# Tuning a minibinder against a heavy-metal-associated domain

The target is a heavy-metal-associated domain-containing protein from Betaproteobacteria.

Target sequence: MSAAEFTVQDMTCGHCVATITEAVKSVDPEGRCEIDLAAKRVRVETALSAERIASAITRAGFTPTPVGPA

Starting binder, 92 residues: SERREMEETKKTIDEIKRIIEENEEYEDVVKDAREILNNLERSFRRIFYGEGEEEARLSEETRRERRRNFPRRAKGIKKEIEERIRRKKENQ

Modelled complex:
């Protein structure tokens, strides 16, 4: 299992955190989200590609930007 | 379809504004609520009116899904703001 990490500047409150978590779980029920609201960071431990995770977050209405090479 | 989601979201945003106006004495909670509302309004304009370049880069299918999901996001944010105010009132 690897990790995908994003900056999500439009994640502003606890409901946003819950929505992003739900979106990730909808494509990867086994994915584990670690979300830092103050830093606007979402880290997901997942067997899926970072692109698949970013797509789920985007469809949920947010704007993920990848962090780092992986 | 898009008109329905847009109108539903506008109604929710107006409700959030009213809640903030009615509770201005709770300054710290209201300050945070205004920042959350400002972000929601920016997202609303991007998603429904195409403000900025980001939405144009997305597929039409993705844009449609973002619009479909937005009313629930707005209602959830309203609920969270109501909860923060309720908690502030209980601690006084």
């Amino acid at each position: 299992m690897s990790a995908a990490e994003f900056t999500v500047q439009d994640m502003t409150c606890g409901h946003c955190v819950a929505t992003i978590t739900e979106a990730v779980k909808s494509v990867d029920p086994e994915g584990r989200c670690e979300i830092d609201l103050a830093a606007k960071r979402v880290r997901v431990e997942t067997a899926l590609s970072a692109e698949r995770i970013a797509s789920a977050i985007t469809r949920a209405g947010f704007t993920p930007t990848p962090v780092g090479p992986a | 379809s898009e008109r329905r989601e847009m109108e539903e979201t506008k109604k929710t945003i107006d409700e959030i504004k009213r809640i903030i106006e009615e509770n201005e004495e709770y300054e710290d909670v209201v300050k945070d609520a205004r920042e959350i509302l400002n972000n929601l309004e920016r997202s609303f304009r991007r998603i429904f009116y195409g403000e900025g370049e980001e939405e144009a880069r997305l597929s039409e299918e993705t844009r449609r899904e973002r619009r479909r999901n937005f009313p629930r996001r707005a209602k959830g944010i309203k609920k969270e703001i109501e909860e923060r105010i309720r908690r502030k009132k209980e601690n006084q």

The target's site spans two stretches of loop and helix. One includes acidic D10 and the cysteines C13 and C16; the other, T58 to T63, includes basic R59 and aromatic F62.

All structures and binding outcomes here are computed guesses, not measurements. Each candidate mutates the template, meaning the best binder so far.

## 1. E54V, E65I, E80R

Do E54V, E65I and E80R give the target a stronger predicted partner?

Prediction: No, a far weaker one.

Binder E65 forms a salt bridge with target R59, E80 hydrogen-bonds to the backbone of target G14 and H15, and E54 is peripheral. Without these carboxylates no reliable pose emerges, though no single mutation can be blamed.

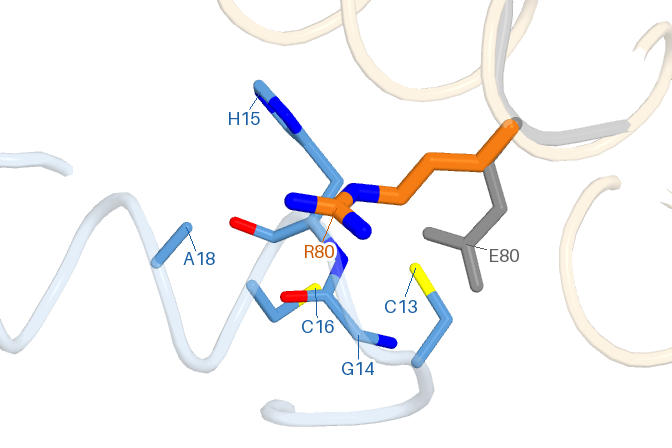
E80R overlaid on the template's pose near target C13, G14 and H15, with the old side chain gray, the new orange and the target's residues blue. The close-ups each come from a single predicted structure, whose polar contacts are dashed; some don't hold up in repeat predictions, and the text doesn't count them.

## 2. I36M, R46Y, I77R

Do I36M, R46Y and I77R raise, lower or preserve modelled binding?

Prediction: They lower it sharply.

The template's I36 rests against target C13, and its R46 pairs with target D10. Tyrosine cannot keep that salt bridge, and arginine at 77 may crowd target C13 and H15. Either could explain the uncertain docking.

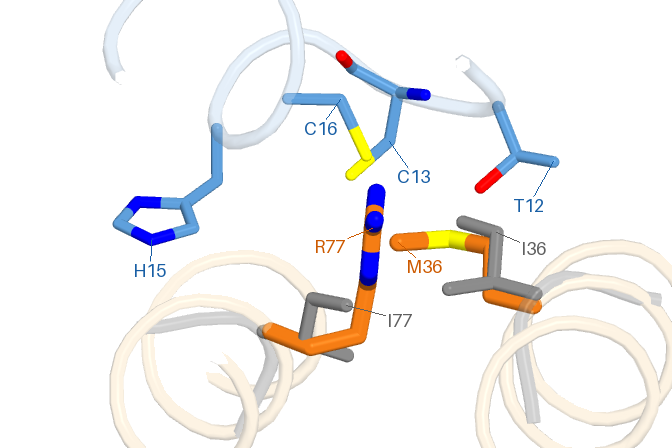
I77R and I36M overlaid on the template's pose near target T12, C13, H15 and C16.

## 3. S43I, R68K, P71L

Is the S43I, R68K, P71L candidate an improvement?

Prediction: No, a large regression.

Binder S43 only grazes target D10, while R68 and P71 make no lasting contact. These contacts don't explain why the candidate finds no convincing placement.

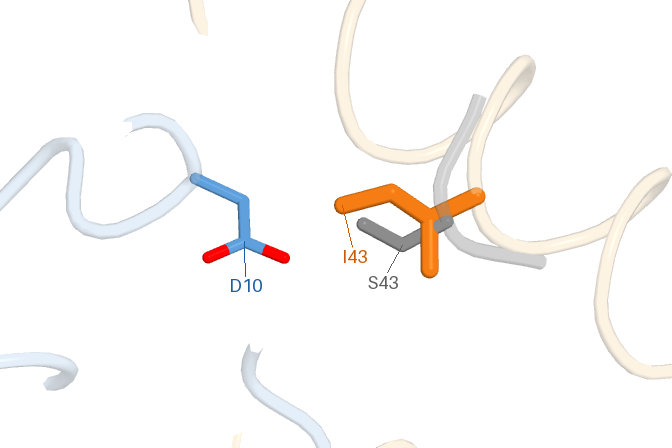
S43I overlaid on the template's pose beside target D10.

## 4. E65K

What is the net effect of E65K on computed binding?

Prediction: A large net loss.

E65, on binder helix 4, lies against target R59 and pairs with its charge. Lysine puts positive against positive, which probably explains why no dependable complex forms.

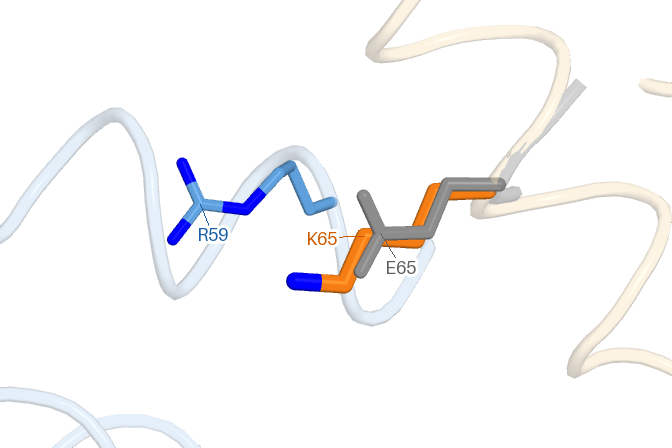
E65K overlaid on the template's pose beside target R59.

## 5. I36W

Is I36W expected to make a stronger partner than the template?

Prediction: No, a weaker one.

On binder helix 2, tryptophan keeps isoleucine's contact with target C13 and adds T12, but binder N39 loses its hydrogen bond to the target's D10 backbone. The bulky ring may disturb the neighboring fit.

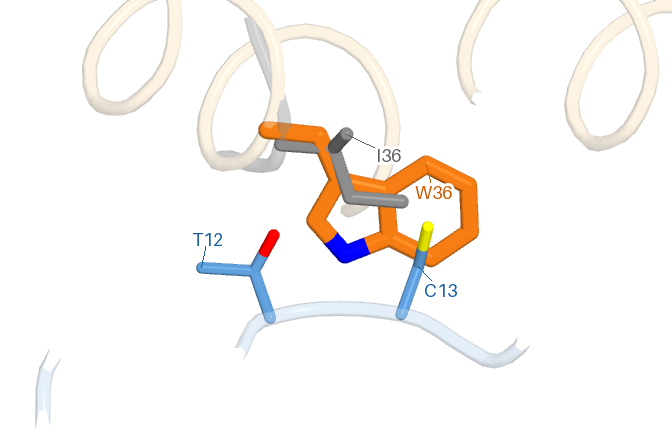
I36W beside target T12 and C13.

## 6. E54N, R73Y, E80I

Which way do E54N, R73Y and E80I move predicted binding?

Prediction: Far downward.

Binder R73 and E80 both hydrogen-bond to target backbone, the first at G61 and the second at G14 and H15. Replacing both, along with peripheral E54, leaves the pose unresolved, perhaps because those anchors are gone.

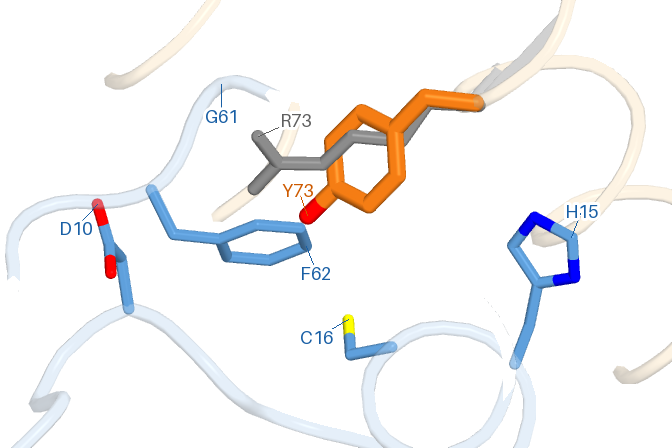
R73Y overlaid on the template's pose near target C16, G61 and F62.

## 7. R46Y, G76L

Do R46Y and G76L improve on the template?

Prediction: No, they are a major regression.

Again the salt bridge to target D10 goes, and docking becomes unreliable. Leucine also adds bulk where binder G76 skims target H15, so crowding may contribute.

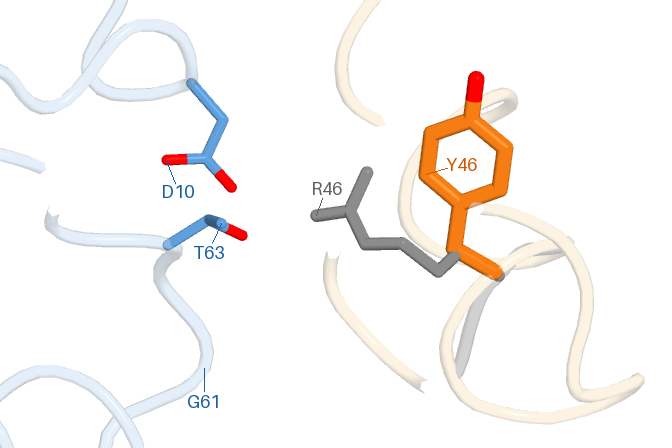
R46Y overlaid on the template's pose near target D10, G61 and T63.

## 8. I47R

What does I47R do to modelled binding overall?

Prediction: It causes a heavy loss.

I47, on binder helix 2, lightly touches target G61. With arginine there is no trustworthy pose, suggesting that a long, charged side chain fits this spot poorly.

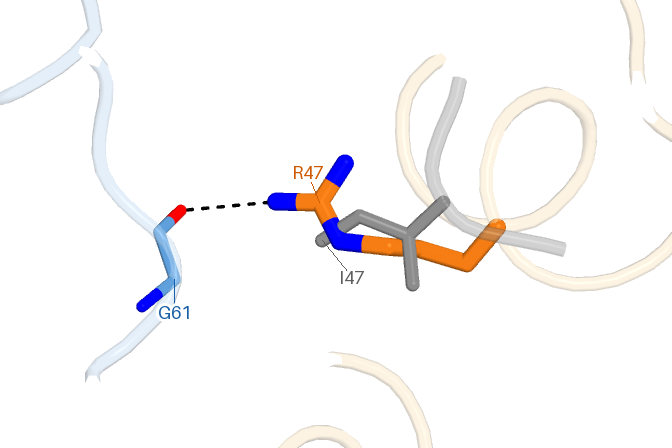
I47R beside target G61.

## 9. N39L, N69E, I77S

Does the target gain a stronger predicted partner from N39L, N69E and I77S?

Prediction: No, a weaker one.

Binder positions 39 and 69 lose hydrogen bonds to the target backbone at D10 and R59, and binder E80 loses its bond to target H15. The new S77 bonds to target T12, and binder R73 reaches target C16, but these gains apparently fall short.

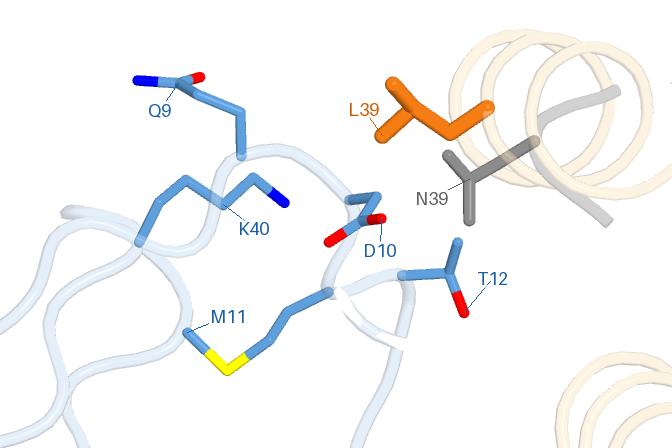
N39L near target Q9, D10, M11 and T12.

## 10. R46Q, E54D, R73K

Do R46Q, E54D and R73K raise, lower or preserve computed binding?

Prediction: They lower it greatly.

Glutamine lacks the charge that pairs with target D10, and lysine may not reproduce arginine's contacts with target G61 and F62. E54D shortens a marginal residue. With no credible pose, their shares remain unclear.

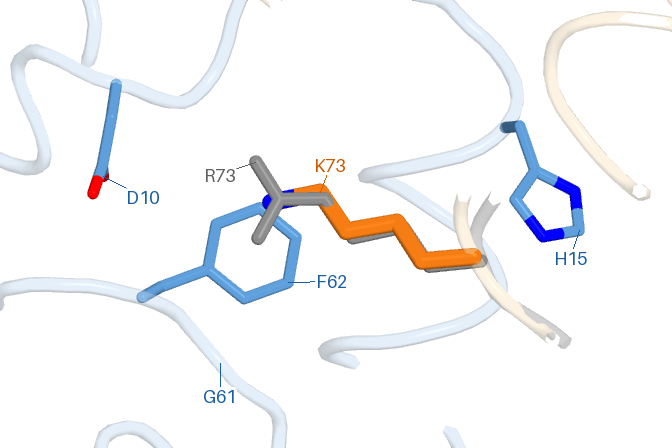
R73K near target D10, H15, G61 and F62.

## 11. N39Q, F70L, P71A

Is the N39Q, F70L, P71A candidate an improvement?

Prediction: Yes, and it becomes the template.

Binder Q39 keeps touching target T12 but gives up the backbone bond to D10, while binder N69 gains contact with target A60. Positions 70 and 71 stay off the interface. Removing proline may steady helix 4, although candidate 3 also removes it and fares badly, so the credit is uncertain.

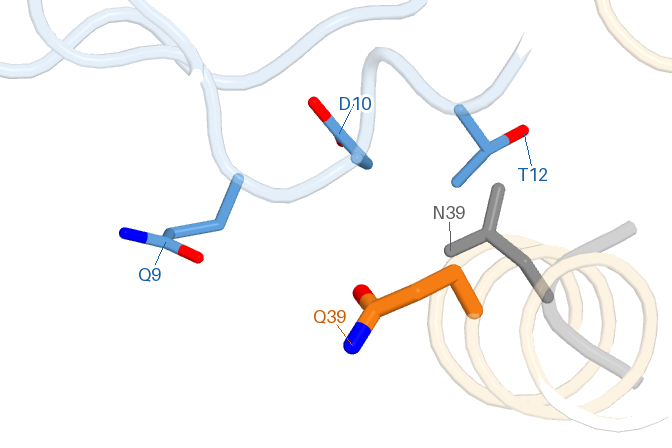
N39Q beside target Q9, D10 and T12.

## 12. E5N, N38D

What is the net effect of E5N and N38D on expected binding?

Prediction: A net gain, and both carry forward.

These positions, on binder helices 1 and 2, have no persistent target contact before or after. The contacts don't explain the gain.

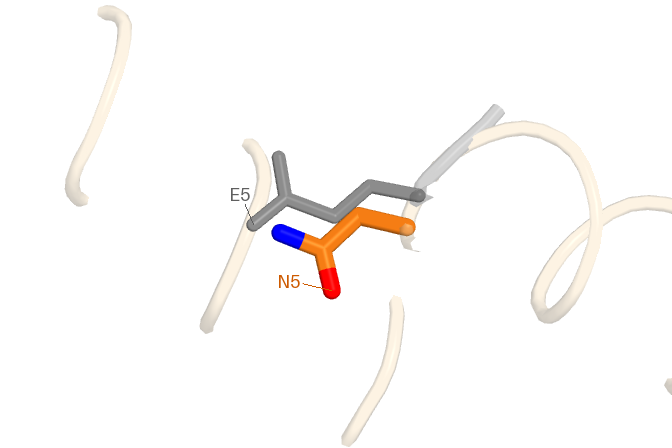
E5N, with no target residue close enough to draw.

## 13. I47V

Does I47V make a stronger modelled partner?

Prediction: No, a much weaker one.

In this template, I47 sits against target G61. Valine, one carbon smaller, loses that contact, and binder T62 slips off target R59. Alongside I47R, this suggests a need for a nonpolar side chain with enough reach.

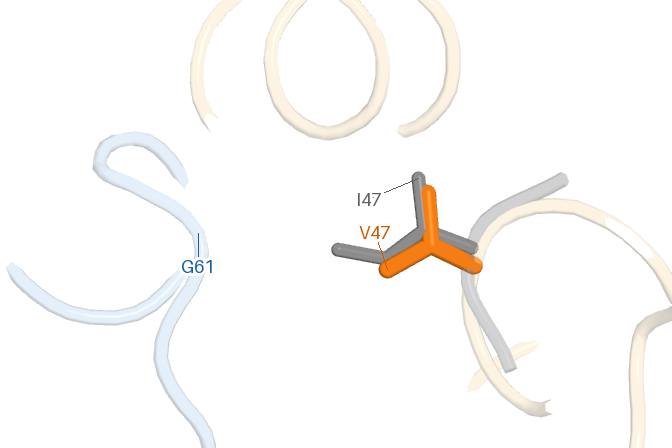
I47V beside target G61.

## 14. R73L

Does R73L raise, lower or preserve predicted binding?

Prediction: It raises it, and joins the template.

Arginine hydrogen-bonds to the target's G61 backbone and touches F62. Leucine gives up the bond but nestles against target C16, T19 and F62, a largely nonpolar patch that plausibly prefers it. Binder I36, Q39 and E80 also gain contacts with target C13, D10 and G14, respectively.

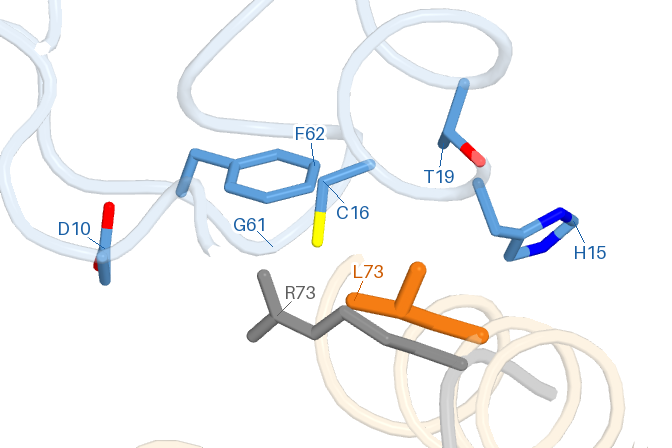
R73L near target C16, T19, G61 and F62.

## 15. Q39N, E53P, L73R

Do Q39N, E53P and L73R add up to an improvement?

Prediction: No, a regression.

Binder R73 recovers its bond to target G61 but loses leucine's contacts with C16 and T19, a likely cost. Binder N39 touches the same residues as glutamine. Proline, away from the interface, might also strain helix 3.

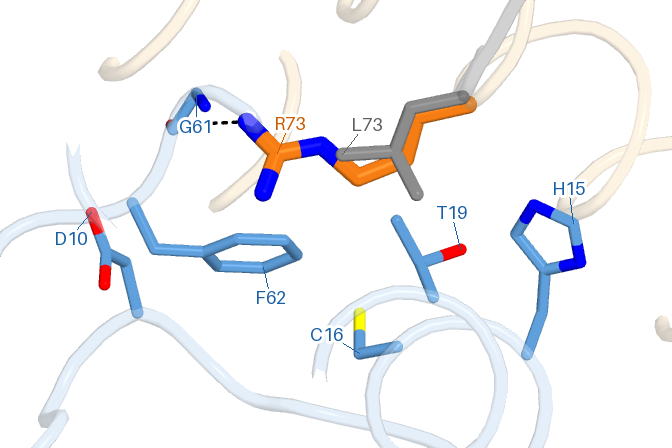
L73R near target C16, T19, G61 and F62.

## 16. R46Q, L73E, I77V

Where do R46Q, L73E and I77V leave computed binding?

Prediction: At a large net loss.

The candidate drops the salt bridge to target D10, brings a charge to the target's C16, T19 and F62 patch, and trims a lightly touching isoleucine. The first two seem the likelier reasons that no clear pose survives.

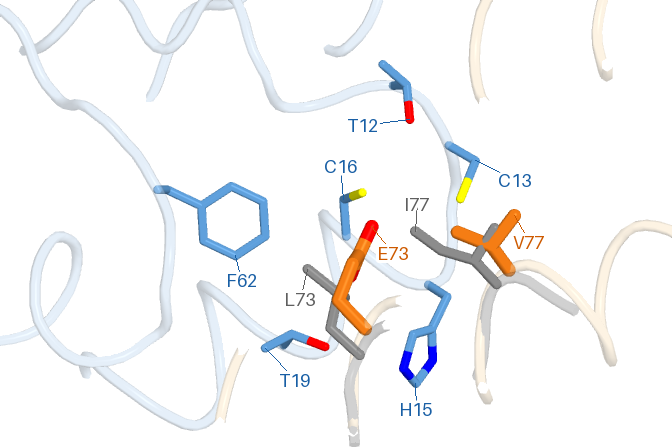
L73E and I77V overlaid on the template's pose near target C13, C16, T19 and F62.

## 17. T62I

Does T62I give the target a stronger predicted partner?

Prediction: No, a roughly equivalent one, so the template stays.

T62, on binder helix 4, brushes target T58 and R59. Isoleucine makes fuller contact with R59, but packing here seems to matter little.

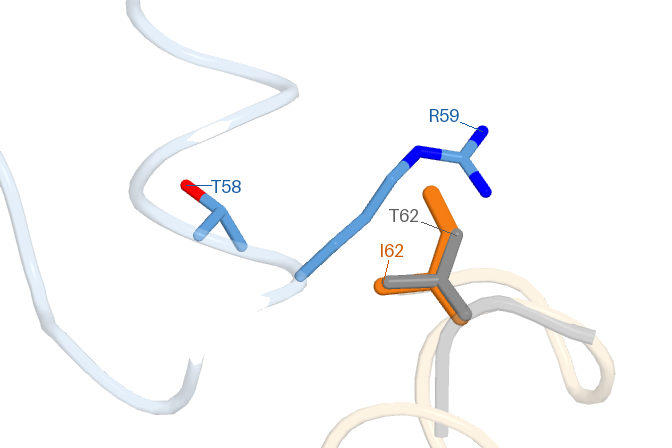
T62I beside target T58 and R59.

## 18. N69D

Does N69D raise, lower or preserve modelled binding?

Prediction: It lowers it drastically.

Binder N69 hydrogen-bonds to the target's R59 backbone and touches A60. Aspartate has nearly the same shape but cannot donate a hydrogen bond to a backbone carbonyl, probably why the complex becomes uncertain.

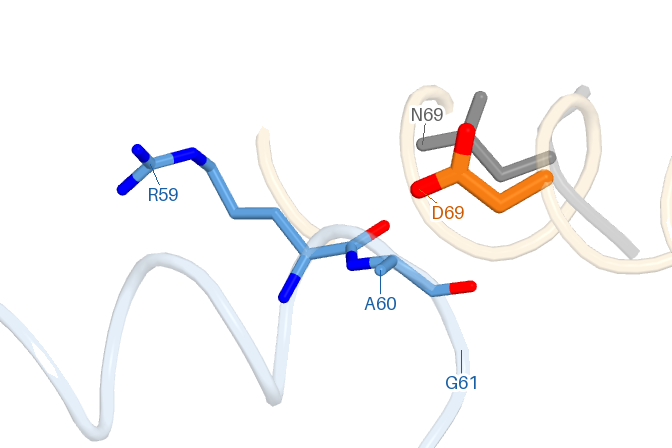
N69D overlaid on the template's pose near target R59, A60 and G61.

## What this target wants

The best design is candidate 14, carrying E5N, N38D, N39Q, F70L, P71A and R73L. It is predicted to bind far better than the start, with a confidently modelled interface.

Final sequence: SERRNMEETKKTIDEIKRIIEENEEYEDVVKDAREILDQLERSFRRIFYGEGEEEARLSEETRRERRRNLARLAKGIKKEIEERIRRKKENQ

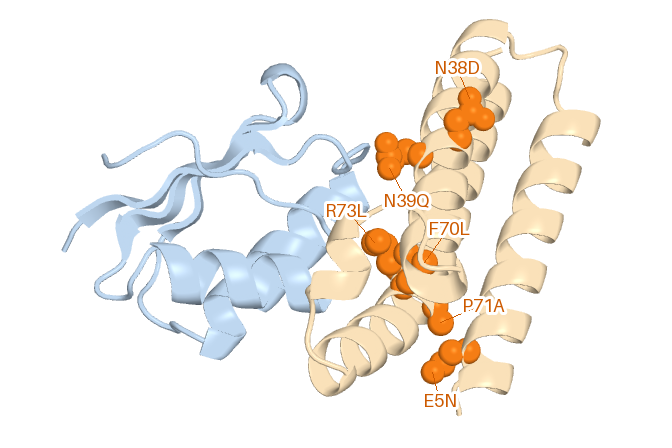
The final complex, with the target pale blue, the binder pale orange and side chains that differ from the start as orange spheres.

The predictions favor complementary charges: binder E65 opposite target R59, and binder R46 opposite target D10. They also favor hydrogen bonds to target backbone, through the binder's N69 amide and E80 carboxylate. The cases for R46 and E80 rest on combined mutations. Binder R66 bonds to the backbone of target T58 and F62, and binder L58 touches target T58, but neither is tested.

Nonpolar contacts do best in the predictions when closely fitted: binder I36 on target T12 and C13, I47 on target G61, and L73 on target C16, T19 and F62. Binder Q39 adds packing against target D10 and T12.

On the binder, the predictions argue against reversing the charge at 65, removing it at 46, placing an acid at 69, putting a bulky ring at 36, and shortening or charging the side chain at 47.